Shaping a minibinder for a DUF86 protein

How does a binder cover a surface where hydrophobic side chains lie beside charged and polar ones? Burying the former is favorable, while taking water from the latter costs energy unless they find new partners. One such site spans helices and loops of our target, a DUF86 domain-containing protein from Gammaproteobacteria.

Target sequence: MPDSYYLSAIRLNAKTYQSELNELHDILAQRNLSTFEYRAAERALQVSIETAIGVAKHWAKSLSGMSPSEAYQAFEVISQHQHLNLEQLTNWRKVIGLRNALVHDYLNIDPNIVRSIIAQNYYQQIFDFITQGTRALESV

Starting minibinder, 86 residues: GTEKLKEAFRELFELFATSDLSYEEEAKLLKEVYEKYLEKAKKESDDPAEAEKEYMAVYIDYFDEYNYYFYDENGTGEKRRLRRRR

The two are predicted to dock like this:
Amino acid sequence: MPDSYYLSAIRLNAKTYQSELNELHDILAQRNLSTFEYRAAERALQVSIETAIGVAKHWAKSLSGMSPSEAYQAFEVISQHQHLNLEQLTNWRKVIGLRNALVHDYLNIDPNIVRSIIAQNYYQQIFDFITQGTRALESV
Amino acid sequence: GTEKLKEAFRELFELFATSDLSYEEEAKLLKEVYEKYLEKAKKESDDPAEAEKEYMAVYIDYFDEYNYYFYDENGTGEKRRLRRRR
């Protein structure tokens, strides 16, 4: 199980990326992103999703006794223990899909998708989950 | 409003499951279908900005589902994890 110092570090790093995405959100309300800002957006999303998956795997292990090998399985375990409803679980399948698209070298992502995720605050669910999961792990 | 777009995406997923299209070709088809239905919706809508938001949300959902099904967790380009027809 991760110790409290590790969990505090996770939350601090997540807060940093959330602040970056919030800043990019505010920029998008006024103008389009520069090329560099857009790449920062992609990176912040990717890292934040990976962080949430790591938290989910630790949390699922604490609930079931076994670390899931696949990211979605972690969220399924958490949902089975009633910490995520069905809509949230379905959304995490989609977020994992987004992560898969972000890690490939081909960059087949329509930039309007990334901009819309940021403009509409869709990324906030990632950080809500990191907060929820790190708090649950701290209470074990 | 967005049900026809959703139906079109589901038809694309059926095509992807039974064809030898590349991921690049498949992603392009998703985008083209989105653009076609959005353009029609904006022409018919009293609030084109709201239509754009609604249709983009559906496009994001299906793009994300597509990438979930056609890539493995490691993101290494394991494009054939899902069963493809011959």
């Amino acid at each position: 199980m991760p110790d409290s110092y590790y969990l505090s570090a996770i939350r601090l790093n997540a807060k940093t990326y959330q602040s970056e995405l919030n800043e990019l959100h505010d920029i998008l309300a006024q103008r389009n992103l520069s090329t560099f800002e857009y790449r920062a957006a992609e990176r912040a999303l990717q890292v934040s999703i990976e962080t949430a998956i790591g938290v989910a795997k630790h949390w699922a292990k604490s609930l079931s006794g076994m670390s899931p090998s696949e990211a979605y399985q972690a969220f399924e375990v958490i949902s089975q223990h009633q910490h995520l409803n069905l809509e949230q679980l379905t959304n995490w399948r989609k977020v994992i899909g987004l992560r898969n698209a972000l890690v490939h070298d081909y960059l087949n992502i329509d930039p309007n998708i990334v901009r819309s995720i940021i403009a509409q605050n869709y990324y906030q669910q990632i950080f809500d989950f990191i907060t929820q999961g790190t708090r649950a792990l701290e209470s074990v | 409003g967005t049900e026809k777009l959703k139906e079109a995406f589901r038809e694309l997923f059926e095509l992807f499951a039974t064809s030898d299209l590349s991921y690049e070709e498949e992603a392009k088809l998703l985008k083209e279908v989105y653009e076609k239905y959005l353009e029609k919706a904006k022409k018919e809508s009293d609030d084109p900005a709201e239509a754009e938001k609604e249709y983009m949300a559906v496009y994001i959902d299906y793009f994300d589902e597509y990438n979930y099904y056609f890539y493995d967790e490691n993101g290494t380009g394991e494009k054939r994890r899902l069963r493809r027809r011959r």

None of these binders has been made or assayed; all structures and binding effects are predictions. Each variant is built from the running best, initially the starting design, and compared with it. Mutations always refer to the binder.

Problem. Binder Tyr69, in helix 3, grazes target Arg93, while binder Glu73, in a loop, hydrogen-bonds to the backbone of target Ala71 and, through its own backbone, to target Arg99. What does Y69Q+E73I do?

Solution. The pair is expected to reduce affinity greatly. No reliable bound arrangement emerges, so contacts cannot tell us which mutation is responsible.

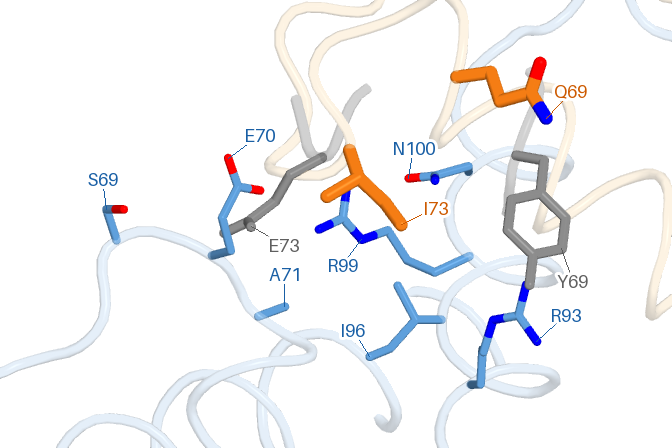
Y69Q+E73I, with old side chains gray, new ones orange, and target residues, including Ala71, Arg93 and Arg99, blue. The close-ups each come from a single predicted structure, whose polar contacts are dashed; some don't hold up in repeat predictions, and the text doesn't count them.

Problem. Binder Asp61, in helix 3, forms a salt bridge with target Lys94, and binder Glu73 bonds to target Ala71 and Arg99. How does D61G+E73R fare?

Solution. Affinity is expected to fall steeply, and the binder cannot be placed with confidence. Glycine cannot form the salt bridge and may loosen the helix, but the charge reversal at position 73 could also matter.

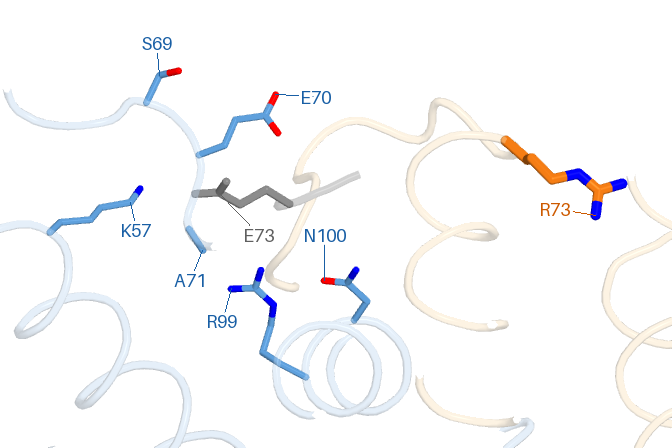
E73R, overlaid on the earlier pose, near target Glu70, Ala71 and Arg99.

Problem. In binder helix 3, Lys53 rests against target Gln120, and Met56 against target Asn112 and Ser116. What follows from K53T+M56Q?

Solution. This variant is expected to reduce affinity sharply. Its position on the target is uncertain. Lost packing along this part of the helix is plausible, though neither mutation can be singled out.

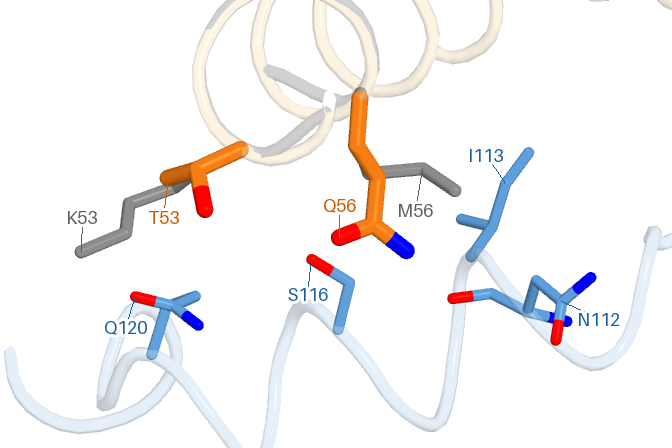
K53T+M56Q, overlaid on the earlier pose, with target Asn112, Ser116 and Gln120.

Problem. Binder Tyr66 lies in helix 3 without any persistent target contact. Does Y66L matter?

Solution. Yes, it is expected to reduce affinity. Leucine makes no lasting contact either, so the interface contacts leave the result unexplained.

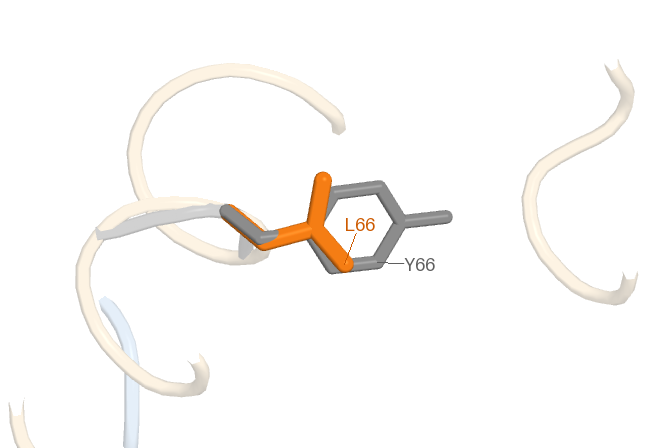
Y66L, with no target residue near enough to draw.

Problem. Binder Asp64, in helix 3, lies against target Lys94 and Leu98. What is the effect of D64V?

Solution. D64V is expected to enhance affinity, and this variant becomes the running best. Valine keeps both neighbors and adds target Gly97, although binder Ile60 loses touch with target Tyr122. A leucine, a glycine and the hydrocarbon stem of a lysine probably suit a small nonpolar group better than a carboxylate that must shed water.

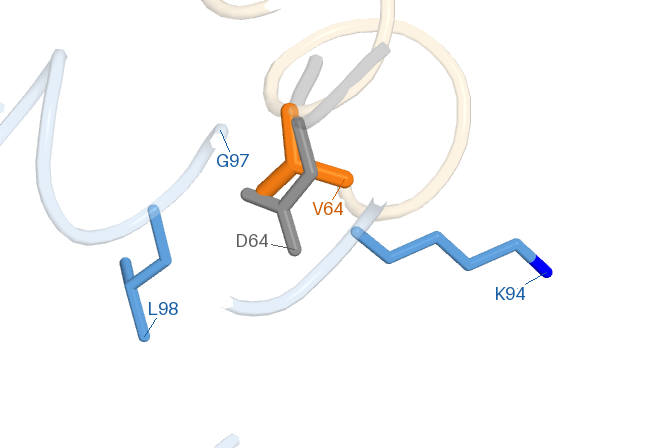
D64V beside target Lys94, Gly97 and Leu98.

Problem. Binder helix 3 sets Phe63 against target Ala101, Ile109 and Ile113, and its Tyr68 against target Tyr72, Arg93 and Ile96. What happens with F63E+Y68W?

Solution. A large reduction in affinity is expected. Tryptophan retains the tyrosine's partners, but glutamate keeps only target Ile113, and binder Val64 leaves target Gly97. Placing a charge on a hydrophobic patch is a likely cost, though the bulkier tryptophan may contribute.

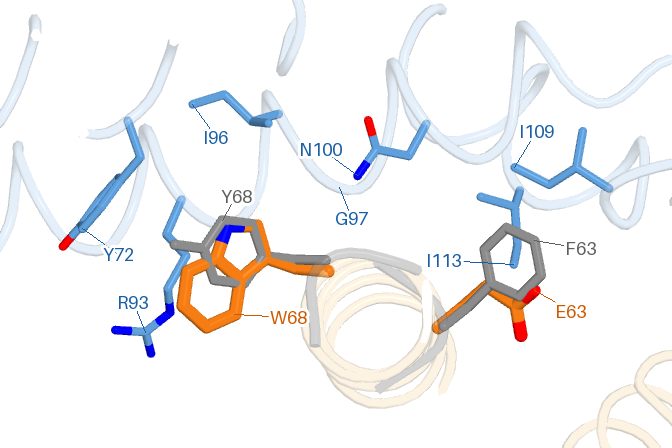
F63E+Y68W among target Tyr72, Arg93, Ile96, Ile109 and Ile113.

Problem. Binder Tyr68 nestles against target Tyr72, Arg93 and Ile96, while binder loop residue Gly75 skims target Val103 and His104. How does Y68D+G75Q compare?

Solution. It is expected to reduce affinity severely. Aspartate only brushes target Arg93, Gly97 and Asn100, and glutamine hardly reaches target His104. Binder Glu65 also loses its salt bridge to target Arg93, and binder Asn67 its backbone hydrogen bond to target Asn100. Removing the ring may unseat this whole stretch, although the mutations are not separated here.

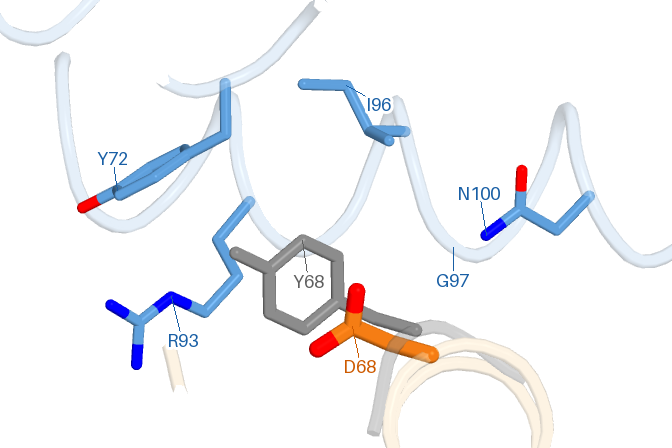
Y68D with target Tyr72, Arg93, Ile96 and Asn100.

Problem. Binder Ala27, in helix 2, has no regular partner on the target. What does A27K bring?

Solution. Affinity is expected to stay about the same, so alanine remains. Lysine forms a salt bridge with target Asp105 and a hydrogen bond to the backbone of target Asn108. Binder Tyr23 trades target Leu107 for Asp105, which also comes near the like-charged binder Glu24. These gains and costs may cancel.

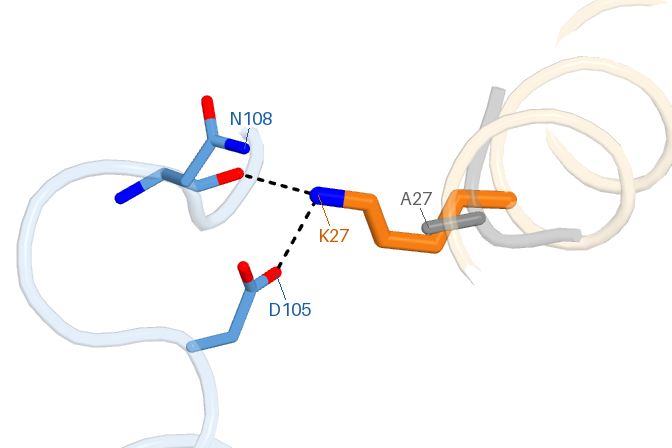
A27K near target Asp105 and Asn108.

Problem. Binder Phe63 covers target Ala101, Ile109 and Ile113. A turn along, binder Asn67 touches target Gly97 and Ala101, and its backbone hydrogen-bonds to target Asn100. What comes of F63V+N67R?

Solution. Together they are expected to reduce affinity greatly. Arginine preserves the asparagine's contacts and engages target Asn100 further, but valine reaches only target Ile113, and binder Glu73 nears the like-charged target Glu70. As with glutamate at position 63, poorer coverage of the hydrophobic patch is a plausible but unisolated cause.

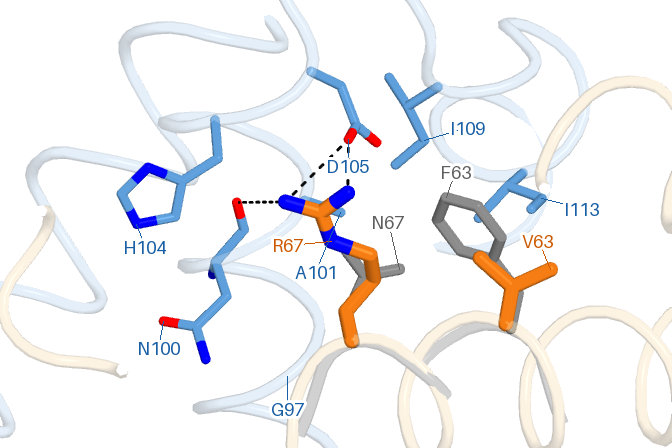
F63V+N67R facing target Asn100, Ala101, Ile109 and Ile113.

Problem. Binder Gly75 makes only glancing contact with target Val103 and His104. What does G75V do to the design?

Solution. It is expected to leave affinity essentially unchanged and is not kept. Valine finds no consistent partner, suggesting that this loop position contributes little.

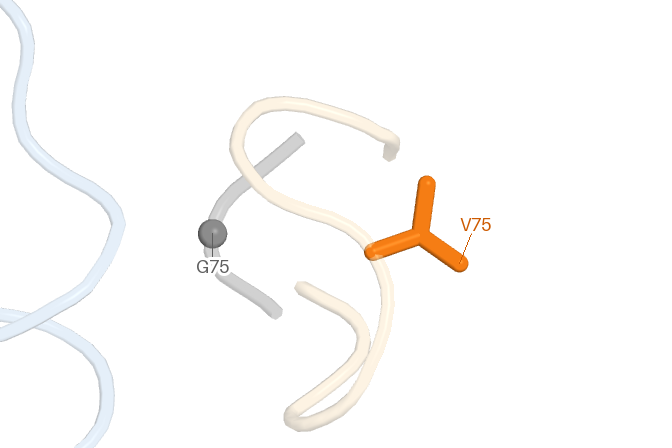
G75V, with the old binder overlaid on the new pose and no target residue close enough to show.

Problem. Binder Met56 lies across target Asn112 and Ser116. How does M56S fare?

Solution. This single mutation is expected to reduce affinity sharply. Serine holds no stable contact and is probably too short to span the gap. Methionine's reach appears valuable even against polar neighbors.

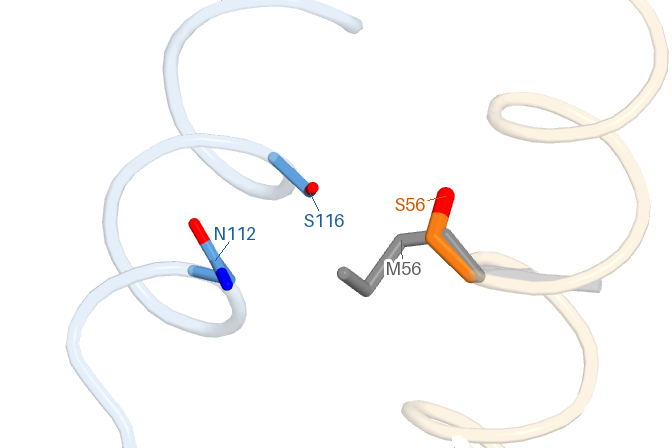
M56S opposite target Asn112 and Ser116.

Problem. Binder Ile60, in helix 3, touches target Ile113, and binder Tyr68 meets target Tyr72, Arg93 and Ile96. What is the result of I60F+Y68R?

Solution. Expected affinity is much reduced. Phenylalanine adds target Ile117 and Tyr122, but arginine keeps only target Arg93, bringing positive charges together. Binder Glu73 also loses its bond to target Ala71 and approaches target Glu70. Repulsion and lost ring packing may outweigh any benefit at position 60.

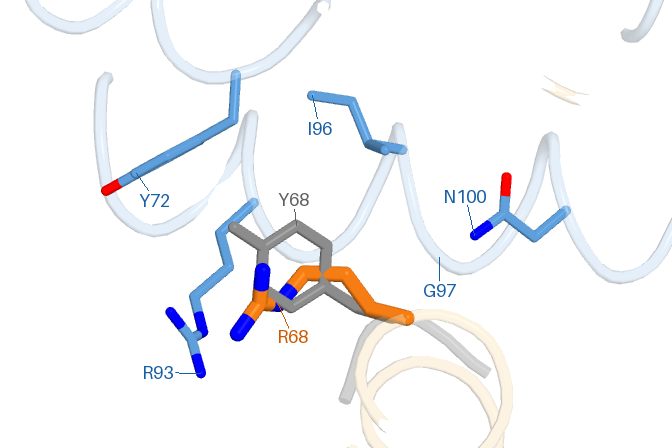
Y68R beside target Tyr72, Arg93 and Ile96.

Problem. Suppose binder Tyr68, with those same target neighbors, changes alone. What does Y68Q do?

Solution. It is expected to reduce affinity greatly. Glutamine touches target Arg93 and Gly97 but gives up target Tyr72 and Ile96. This isolates position 68: a neutral replacement suffers too, so the missing aromatic surface is probably a fault shared with aspartate and arginine.

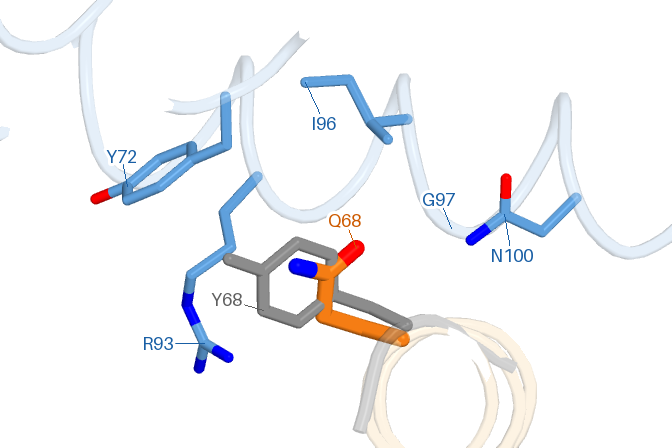
Y68Q with target Tyr72, Arg93, Ile96 and Gly97.

Problem. Binder loop residue Gly77 lightly brushes target His104. What follows from G77T?

Solution. No appreciable change in affinity is expected, and glycine stays. Threonine hydrogen-bonds to target Tyr106, but that bond may merely replace one with water.

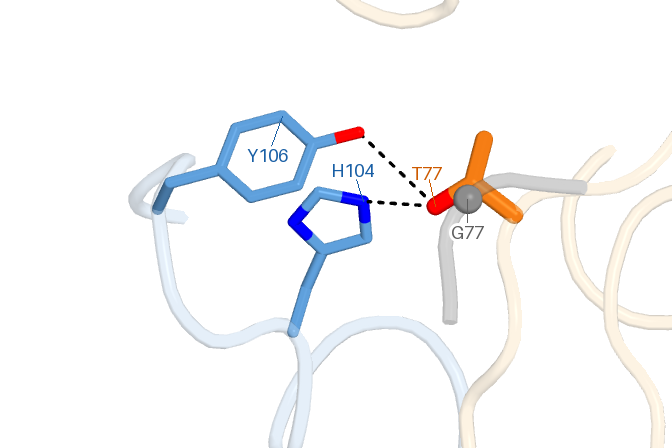
G77T near target His104 and Tyr106.

Problem. Binder Tyr23, in helix 2, leans on target Leu107. Binder Tyr59, in helix 3, hydrogen-bonds to target Asp110 and touches target Ile113. How does Y23L+Y59H compare?

Solution. The combination is expected to reduce affinity. Leucine contacts target Tyr106 instead, histidine keeps target Ile113 but loses the hydrogen bond, and binder Glu73 nears target Glu70. Histidine may be too short to reach Asp110, though either mutation could carry the cost.

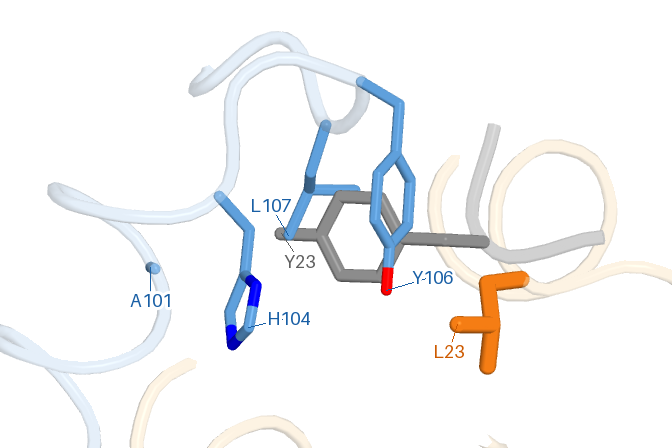
Y23L next to target Tyr106 and Leu107.

Problem. In the running best, binder Ile60 contacts target Ile113. Binder Glu73 rests on target Ala71, bonds to its backbone and forms a salt bridge with target Arg99. What about I60Q+E73Q?

Solution. Reduced affinity is expected. Binder Gln60 leaves Ile113, touches target Ile117 and hydrogen-bonds to target Ser116. Binder Gln73 meets target Glu70 and bonds to the backbones of target Ala71 and Tyr72, while a backbone hydrogen bond replaces its salt bridge to Arg99. The added polar bonds perhaps fail to repay the lost hydrophobic contact and charge pairing.

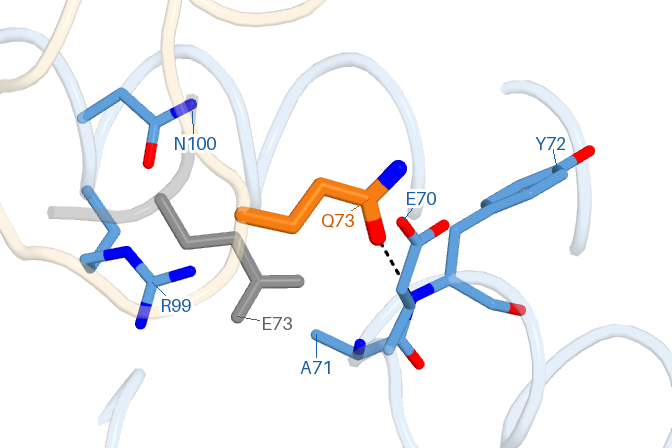
E73Q among target Glu70, Ala71, Tyr72 and Arg99.

Problem. In helix 3, binder Glu65 forms a salt bridge with target Arg93, while binder Tyr66 has no lasting target contact. What does E65L+Y66L do?

Solution. The pair is expected to enhance affinity, and both mutations join the running best. Binder Leu65 gives up the salt bridge and lies against target Lys94, probably along its hydrocarbon stem. Binder Leu66 has no regular partner, and binder Ile60 regains target Tyr122. Y66L alone is unfavorable, which hints at a role for Leu65, but that comparison predates D64V and E65L is never tried alone, so the credit belongs to the pair.

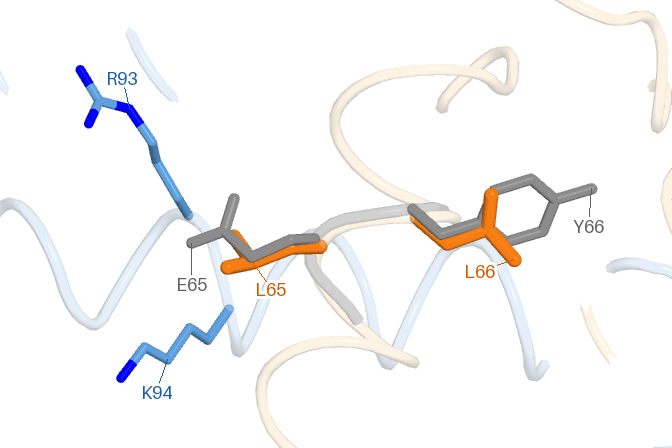
E65L+Y66L with target Arg93 and Lys94.

The best design overall carries D64V+E65L+Y66L. Its modelled interface is confident, and these mutations are expected to enhance affinity greatly over the start.

Final sequence: GTEKLKEAFRELFELFATSDLSYEEEAKLLKEVYEKYLEKAKKESDDPAEAEKEYMAVYIDYFVLLNYYFYDENGTGEKRRLRRRR

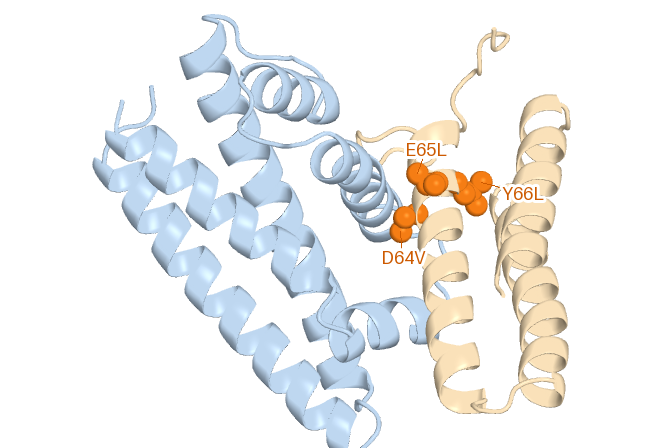
The final complex, with the target pale blue, the binder pale orange and the side chains changed by D64V+E65L+Y66L as orange spheres.

What, then, does this target want? The predictions favor an interface carried by binder helix 3, with a long side chain like Met56 reaching target Asn112 and Ser116, and an aromatic ring at position 68 against target Tyr72, Arg93 and Ile96. They favor a small hydrophobic residue at position 64, over target Gly97 and Leu98. Single mutations support each of these choices.

Paired mutations suggest, less firmly, keeping binder Phe63 and Ile60 on the hydrophobic patch around target Ile113, binder Tyr59 bonded to target Asp110, and binder Glu73 by target Ala71 and Arg99, with leucines together at positions 65 and 66. The predictions argue against shrinking position 56 to serine, replacing the rings at 63 or 68 with small, polar or charged groups, and counting on extra polar bonds at positions 27 or 77, which leave expected affinity about where it was.